The target is the cobalamin biosynthesis protein CbiX from an unclassified Cupriavidus, possibly a single domain of it.

Target sequence: MGTTQGIVLFGHGARDVRWREPFDRLQGRLAAQQPDVAVRVAFLELMTPSLSNAIDELAGAGIARITVVPVFFGQGGHLRRDFPVLVEECREKHPGVEIVATSAVGEVDSVLDAIAGFCVDAIQFPGRSPLPPAGEG

Starting binder sequence: GPPRRRREAIAEMRVLVERLASRAVEVALEAGPDDDGELMDALAEGRRALRELARRFRKQGRLTLDDLSRLYNEFTARVRERLEAAQ

Here is the predicted structure of the unmutated complex.
């Protein structure tokens, strides 16, 4: 129906602000595919907004169901411990909002298939996506 | 009264934020600008320390989850600001 759903693309964060760029691109692609879903990007560390802030904003806008998607390839020990706790704190803060957390994207078969496809293309056309020079944004 | 007790709890939390932020900044400067690993560990440990102290105050009704969220944000912002200033 109308915009009753939100999605939070949740990343780790980094000191280098360019780290955000793939998340902004993913947000744009998702918003184009799902114009009736409110799409936000949030970060665990060093970048804004935090997961809590993004969820507060969506809840404040009247969103009743929020899906949190961890955009991680793998999960370190801190992420494995901390992410469920952060999600539970958000649920406790917003008892009227359904908050669902998915597996990390790196654990999803269709995502791994897409990555493998890129790797196959790189074997055939290695000059198409060269590594950028060190130290550039 | 309750407002004073809440303000006192927040003040104690902010002392901890400052100590944790100073430690995280020190770790980041020692590791250098191209290695976030030690910094991320320090930030994760700091967030857990804040959560542990906050749990005690929340059980006493002296701190809310909104307060904790703001303290997490203050912690991260303080670290970011001090690292930028050290450039």
């Amino acid at each position: 129906m109308g915009t009753t759903q939100g999605i939070v693309l949740f990343g780790h964060g980094a000191r280098d602000v360019r780290w955000r760029e793939p998340f902004d691109r993913l947000q744009g692609r998702l918003a184009a595919q799902q114009p009736d879903v409110a799409v936000r990007v949030a970060f665990l560390e060093l970048m804004t907004p935090s997961l809590s802030n993004a969820i507060d904003e969506l809840a404040g806008a009247g969103i009743a169901r929020i899906t949190v998607v961890p955009v991680f390839f793998g999960q370190g020990g801190h992420l494995r411990r901390d992410f469920p706790v952060l999600v539970e704190e958000c649920r406790e803060k917003h008892p009227g909002v359904e908050i669902v957390a998915t597996s990390a994207v790196g654990e999803v078969d269709s995502v791994l298939d897409a990555i493998a496809g890129f790797c196959v293309d790189a074997i055939q056309f290695p000059g198409r996506s060269p590594l950028p020079p060190a130290g550039e944004g | 009264g309750p407002p004073r007790r809440r303000r006192e709890a927040i003040a104690e939390m902010r002392v901890l934020v400052e100590r944790l932020a100073s430690r995280a900044v020190e770790v980041a400067l020692e590791a250098g600008p191209d290695d976030d690993g030690e910094l991320m560990d320090a930030l994760a440990e700091g967030r857990r320390a804040l959560r542990e102290l906050a749990r005690r105050f929340r059980k006493q009704g002296r701190l809310t989850l909104d307060d904790l969220s703001r303290l997490y944000n203050e912690f991260t912002a303080r670290v970011r600001e001090r690292l930028e200033a050290a450039q």

However plausible they look, all the structures and binding effects here are computed predictions, not measurements.

What happens when the binder's second helix takes two mutations, D36→R and R51→Y? The variant scores far below the starting design, which remains the reference. Binder D36 forms a salt bridge and a backbone hydrogen bond with target R15, while binder R51 pairs with target E89 and rests against V85. The variant cannot be placed reliably on the target. Losing both charge pairs is a likely cause, though neither mutation can be singled out.

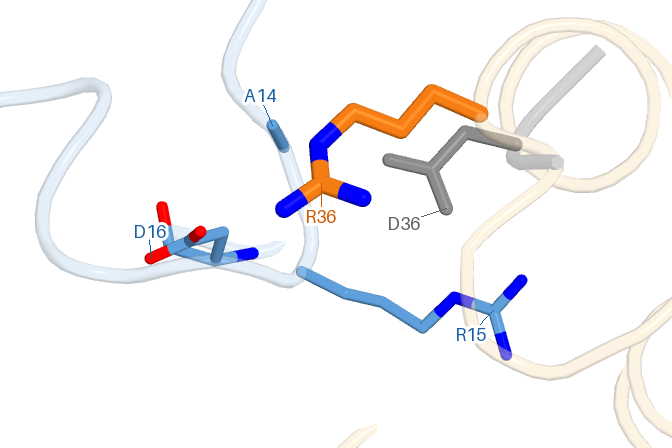
D36→R overlaid on the earlier pose near target R15, with the old side chain gray, the new one orange and target residues blue. These views use one predicted model apiece and draw its polar contacts as dashes; only those that persist from model to model count as bonds in the text.

How does R47→D, in the same helix, compare? It too scores far below the reference and is dropped. Binder R47 lies against target L44 and forms salt bridges with target E45 and D82. No dependable pose emerges with aspartate, whose negative charge probably repels those two acids.

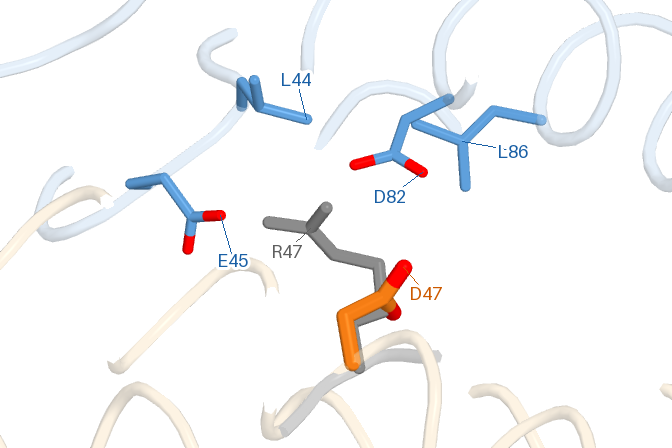
R47→D overlaid on the earlier pose beside target L44, E45, D82 and L86.

What about N73→D in the binder's third helix? This step scores above the reference and replaces it. The asparagine hydrogen-bonds to target S50 and N53, whereas the aspartate keeps only the bond to N53. A charged acceptor may strengthen that bond, but the contacts alone do not explain the gain.

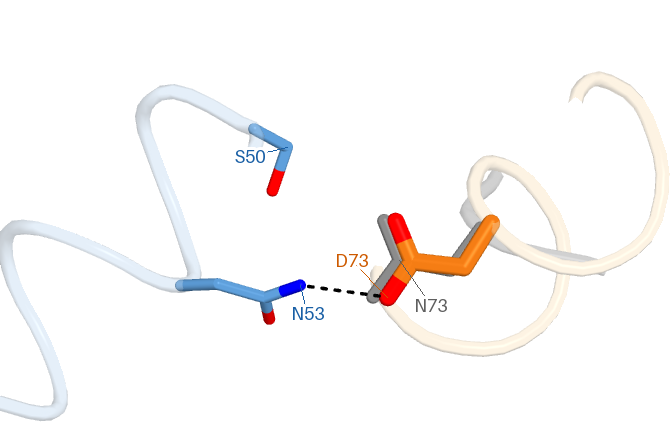
N73→D with target S50 and N53.

Does A28→Q, in the first helix, make a difference? It scores below the reference, so alanine stays. Glutamine presses against target R15, which alanine only grazes, but binder G32, D35 and D36 all lose hydrogen bonds with that arginine. The new contact seems to come at the expense of a more useful arrangement.

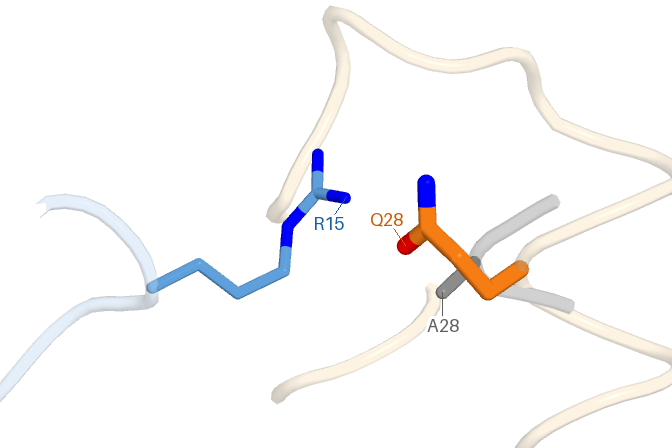
A28→Q next to target R15.

What does P33→S do in the loop between the binder's first two helices? The result is about level, and the reference is unchanged. Both side chains merely brush target R15. Binder D35 loses its backbone hydrogen bond to R15, which suggests that this bond alone is dispensable.

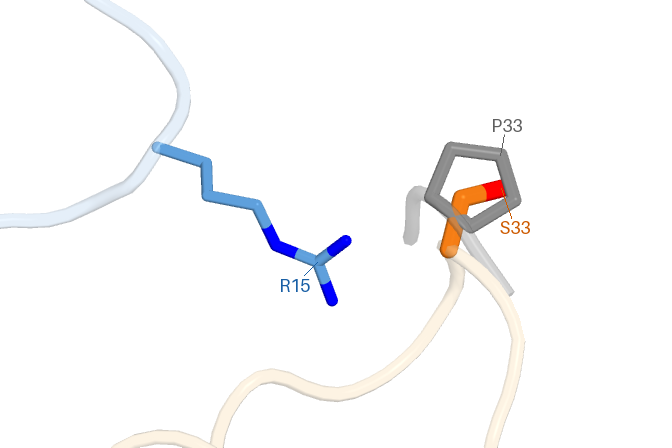
P33→S near target R15.

Where does the design land with A28→H and, in the third helix, Y72→I? It scores below the reference, and neither is kept. Like glutamine, histidine leans on target R15 while binder G32, D35 and D36 lose their hydrogen bonds there. Isoleucine gives up the tyrosine's faint contact with target L86 and E89, although binder R51 settles against E89. The disturbance around R15 is familiar, but either mutation could contribute.

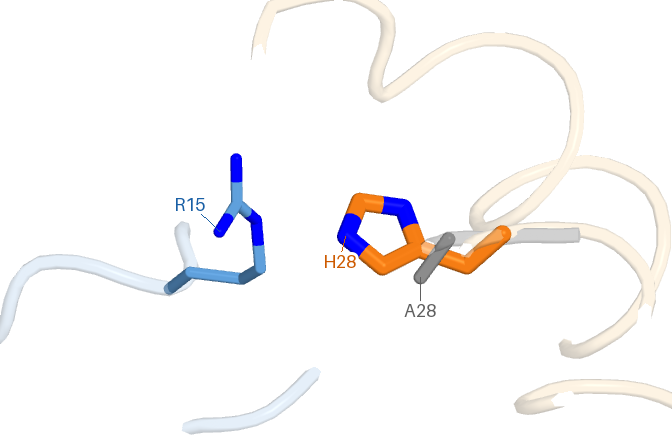
A28→H beside target R15.

Does L68→Y in the third helix change anything? The variant ties with the reference, more or less, and is set aside. Leucine and tyrosine both just skim target E89, so the ring and hydroxyl apparently find nothing new to engage.

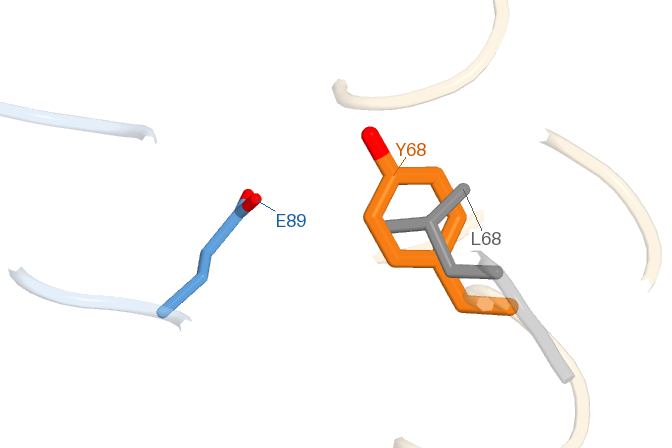
L68→Y near target E89.

How does the binder fare with R47→Q? It scores below the reference, and arginine stays. In the reference, R47 hydrogen-bonds to the backbone of target L44 and pairs with target E45, while glutamine hardly reaches either. Binder R51 also loses a salt bridge to target D82, though binder D41 gains a hydrogen bond to target H78. Together with the aspartate result, this suggests that the site favors a long, positive side chain.

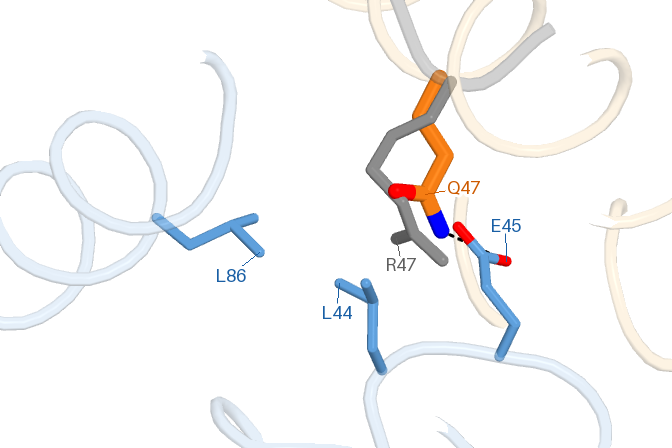
R47→Q with target L44, E45 and L86.

What follows from E45→L in the binder's own second helix? The design scores much like the reference, which stands. The glutamate rests against target H78 and the leucine makes no lasting contact, but binder D41 picks up a hydrogen bond to that histidine. Either the two changes offset each other or this position matters little.

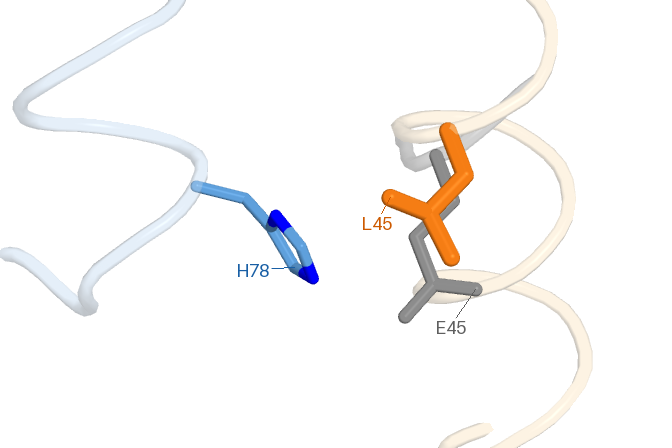
Binder E45→L near target H78.

What if P33→L and R47→L come together? The pair scores far below the reference and is discarded. The proline has only a glancing contact with target R15, whereas the arginine bonds to target L44 and E45 in ways a leucine side chain cannot. The variant's placement is uncertain. Earlier steps make position 47 the likelier cause, without clearing leucine at 33.

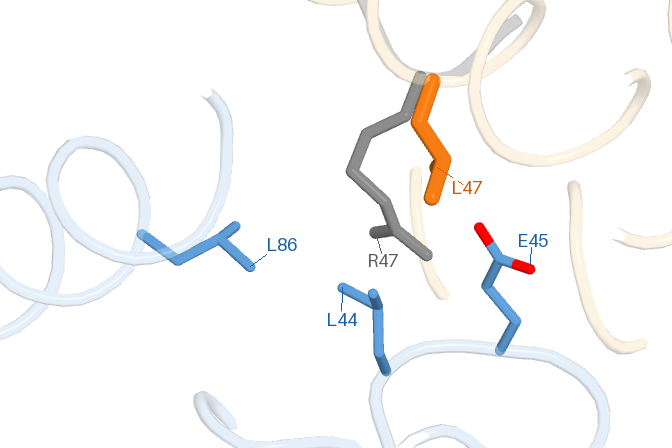
R47→L among target L44, E45 and L86.

What is the effect of A28→R in the first helix? The design scores far below the reference, so alanine remains. Alanine sits just within reach of target R15, and the variant has no trustworthy pose to inspect. Repulsion between two neighboring arginines is a reasonable guess.

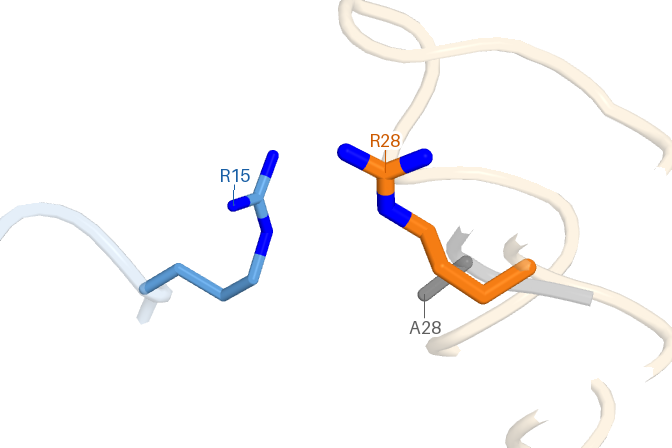
A28→R near target R15.

And Y72→R in the third helix? Scoring above the reference, it is carried forward alongside D73. The tyrosine only brushes target L86 and E89, but arginine forms a salt bridge with E89, which plausibly drives the gain. Binder D41 also gains a hydrogen bond to target H78. The improvement comes even though binder D35, L39 and R51 lose contacts with target R15, L46 and D82, respectively.

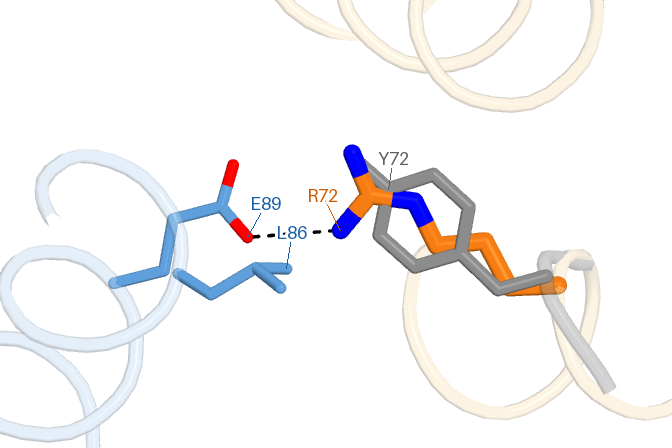
Y72→R with target L86 and E89.

How does D36→N in the second helix turn out? It scores below the new reference and is not kept. The aspartate's salt bridge with target R15 dwindles to a faint touch. Since asparagine is nearly the same size and shape, the negative charge appears to be what counts.

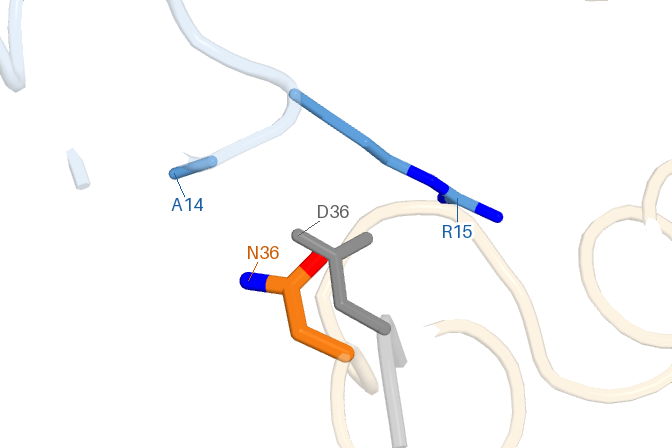
D36→N beside target A14 and R15.

What comes of A28→L in the first helix? It scores about even with the reference, and alanine is retained. Leucine nestles against target R15, and a backbone hydrogen bond to that arginine shifts from binder G32 to P33. Binder R51 takes over from R48 in pairing with target D82, and binder R47 regains its bond to the backbone of target L44. Bulk alone therefore seems not to explain the earlier losses at 28, where the replacements were all polar or charged, though the reference has since changed.

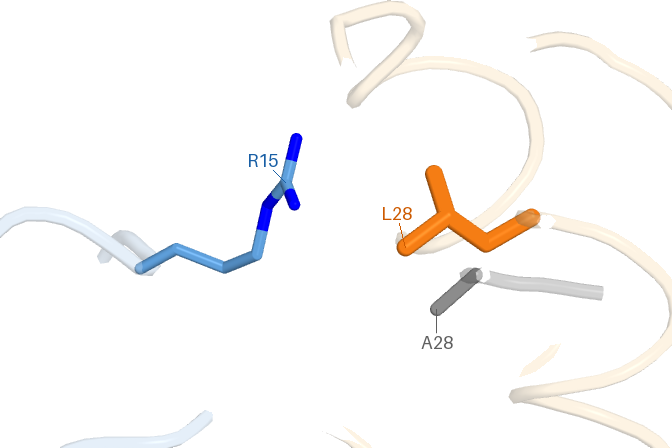
A28→L next to target R15.

What does L43→P do within the second helix? It scores far below the reference and is dropped. The leucine fits against target E45 and L46, and with proline no convincing complex is predicted. Proline lacks the backbone hydrogen a helix needs, so it probably distorts this binding helix as well as removing the contact.

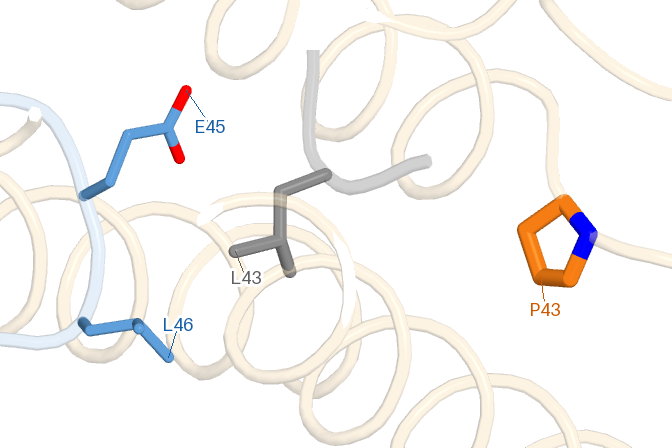
L43→P overlaid on the earlier pose by target E45 and L46.

What happens with M40→F in the second helix and T76→Q in the third? Together they score above the reference, and both are carried forward. Methionine touches target H12, A14, E45 and L46, while phenylalanine concentrates on H12 and E45. Threonine simply rests on target L46, but glutamine hydrogen-bonds to its backbone and to target E45, as binder R80 loses its bond to that backbone. The aromatic ring, the amide or both could be responsible.

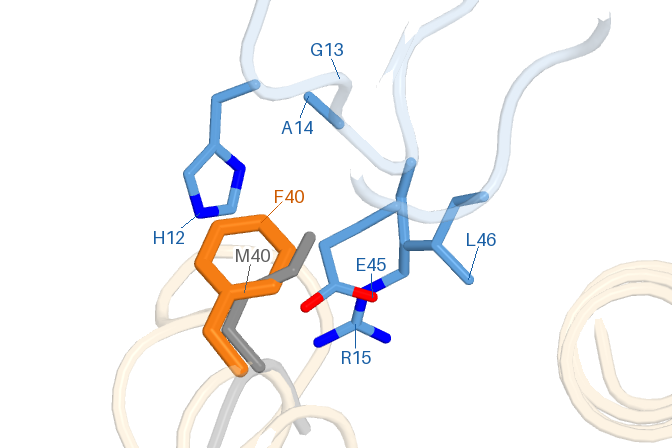
M40→F with target H12, G13, A14, R15, E45 and L46.

Does D66→S in the third helix shift the result? It scores on a par with the reference, so aspartate stays. Binder D66 pairs with target K93 but also sits near the like charge of target D56. Serine gives up both the attraction and the repulsion, which may cancel. Binder D36 and R47 also draw closer to target R15 and D82, respectively.

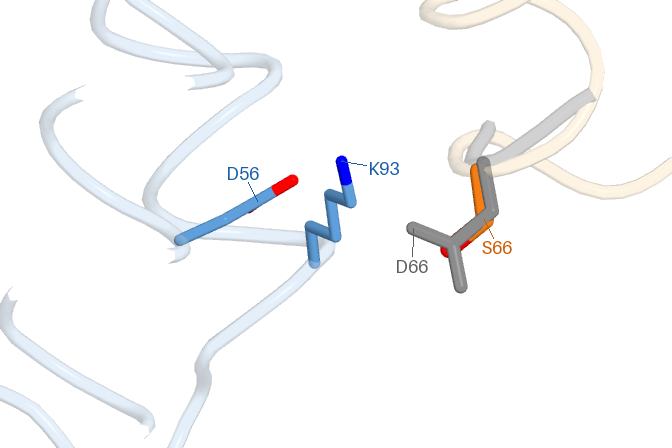
D66→S with target D56 and K93.

What about V79→I in the same helix? The two designs score much alike, and the reference holds. Either side chain only grazes target L46. Binder D35 regains its backbone bond to target R15, binder D41 and R48 lose hydrogen bonds to target H78, and R48 moves away from the like-charged target R81, all without a clear net effect.

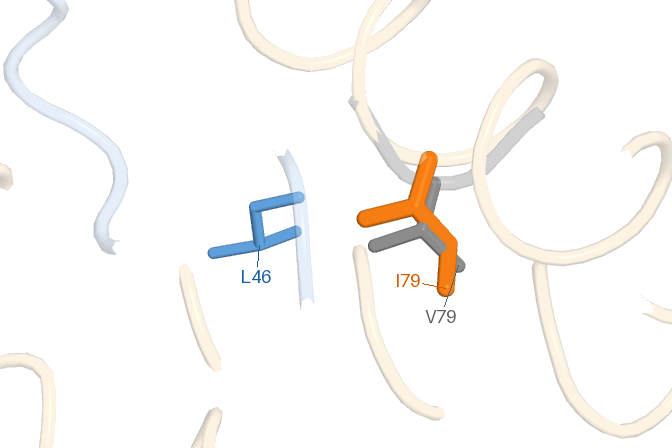
V79→I near target L46.

The best design overall carries M40→F, Y72→R, N73→D and T76→Q. It scores far above the start, and its interface is predicted with confidence.

Final binder sequence: GPPRRRREAIAEMRVLVERLASRAVEVALEAGPDDDGELFDALAEGRRALRELARRFRKQGRLTLDDLSRLRDEFQARVRERLEAAQ

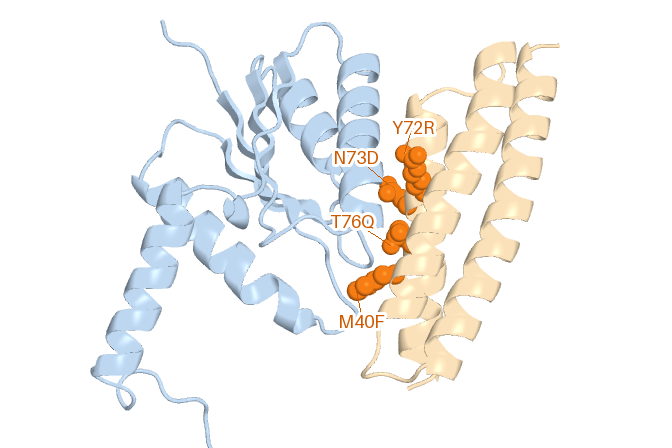
The final complex, with the target pale blue, the binder pale orange and the mutated side chains as orange spheres.

Against this target, the predictions favor matched charges along the binder's second and third helices. Target R15 calls for an acid at binder 36, with the nearby loop backbone free to hydrogen-bond. The target's acids call for arginines: binder R47 for E45 and D82, and R72 for E89. Binder R48, R51 and R58 add salt bridges to target D82, E89 and E92, though none is tested alone.

Around target H12, E45 and L46, the favored design has hydrophobic F40 and L43 alongside a hydrogen-bonding Q76, while aspartate suits binder 73, facing target N53. Binder positions 33, 45, 66, 68 and 79 tolerate the single mutations tried. The changes predicted to weaken binding, and so to avoid, are removing the charge at 36 or 47, putting a large polar or positive side chain at 28, and placing proline in the helix at 43.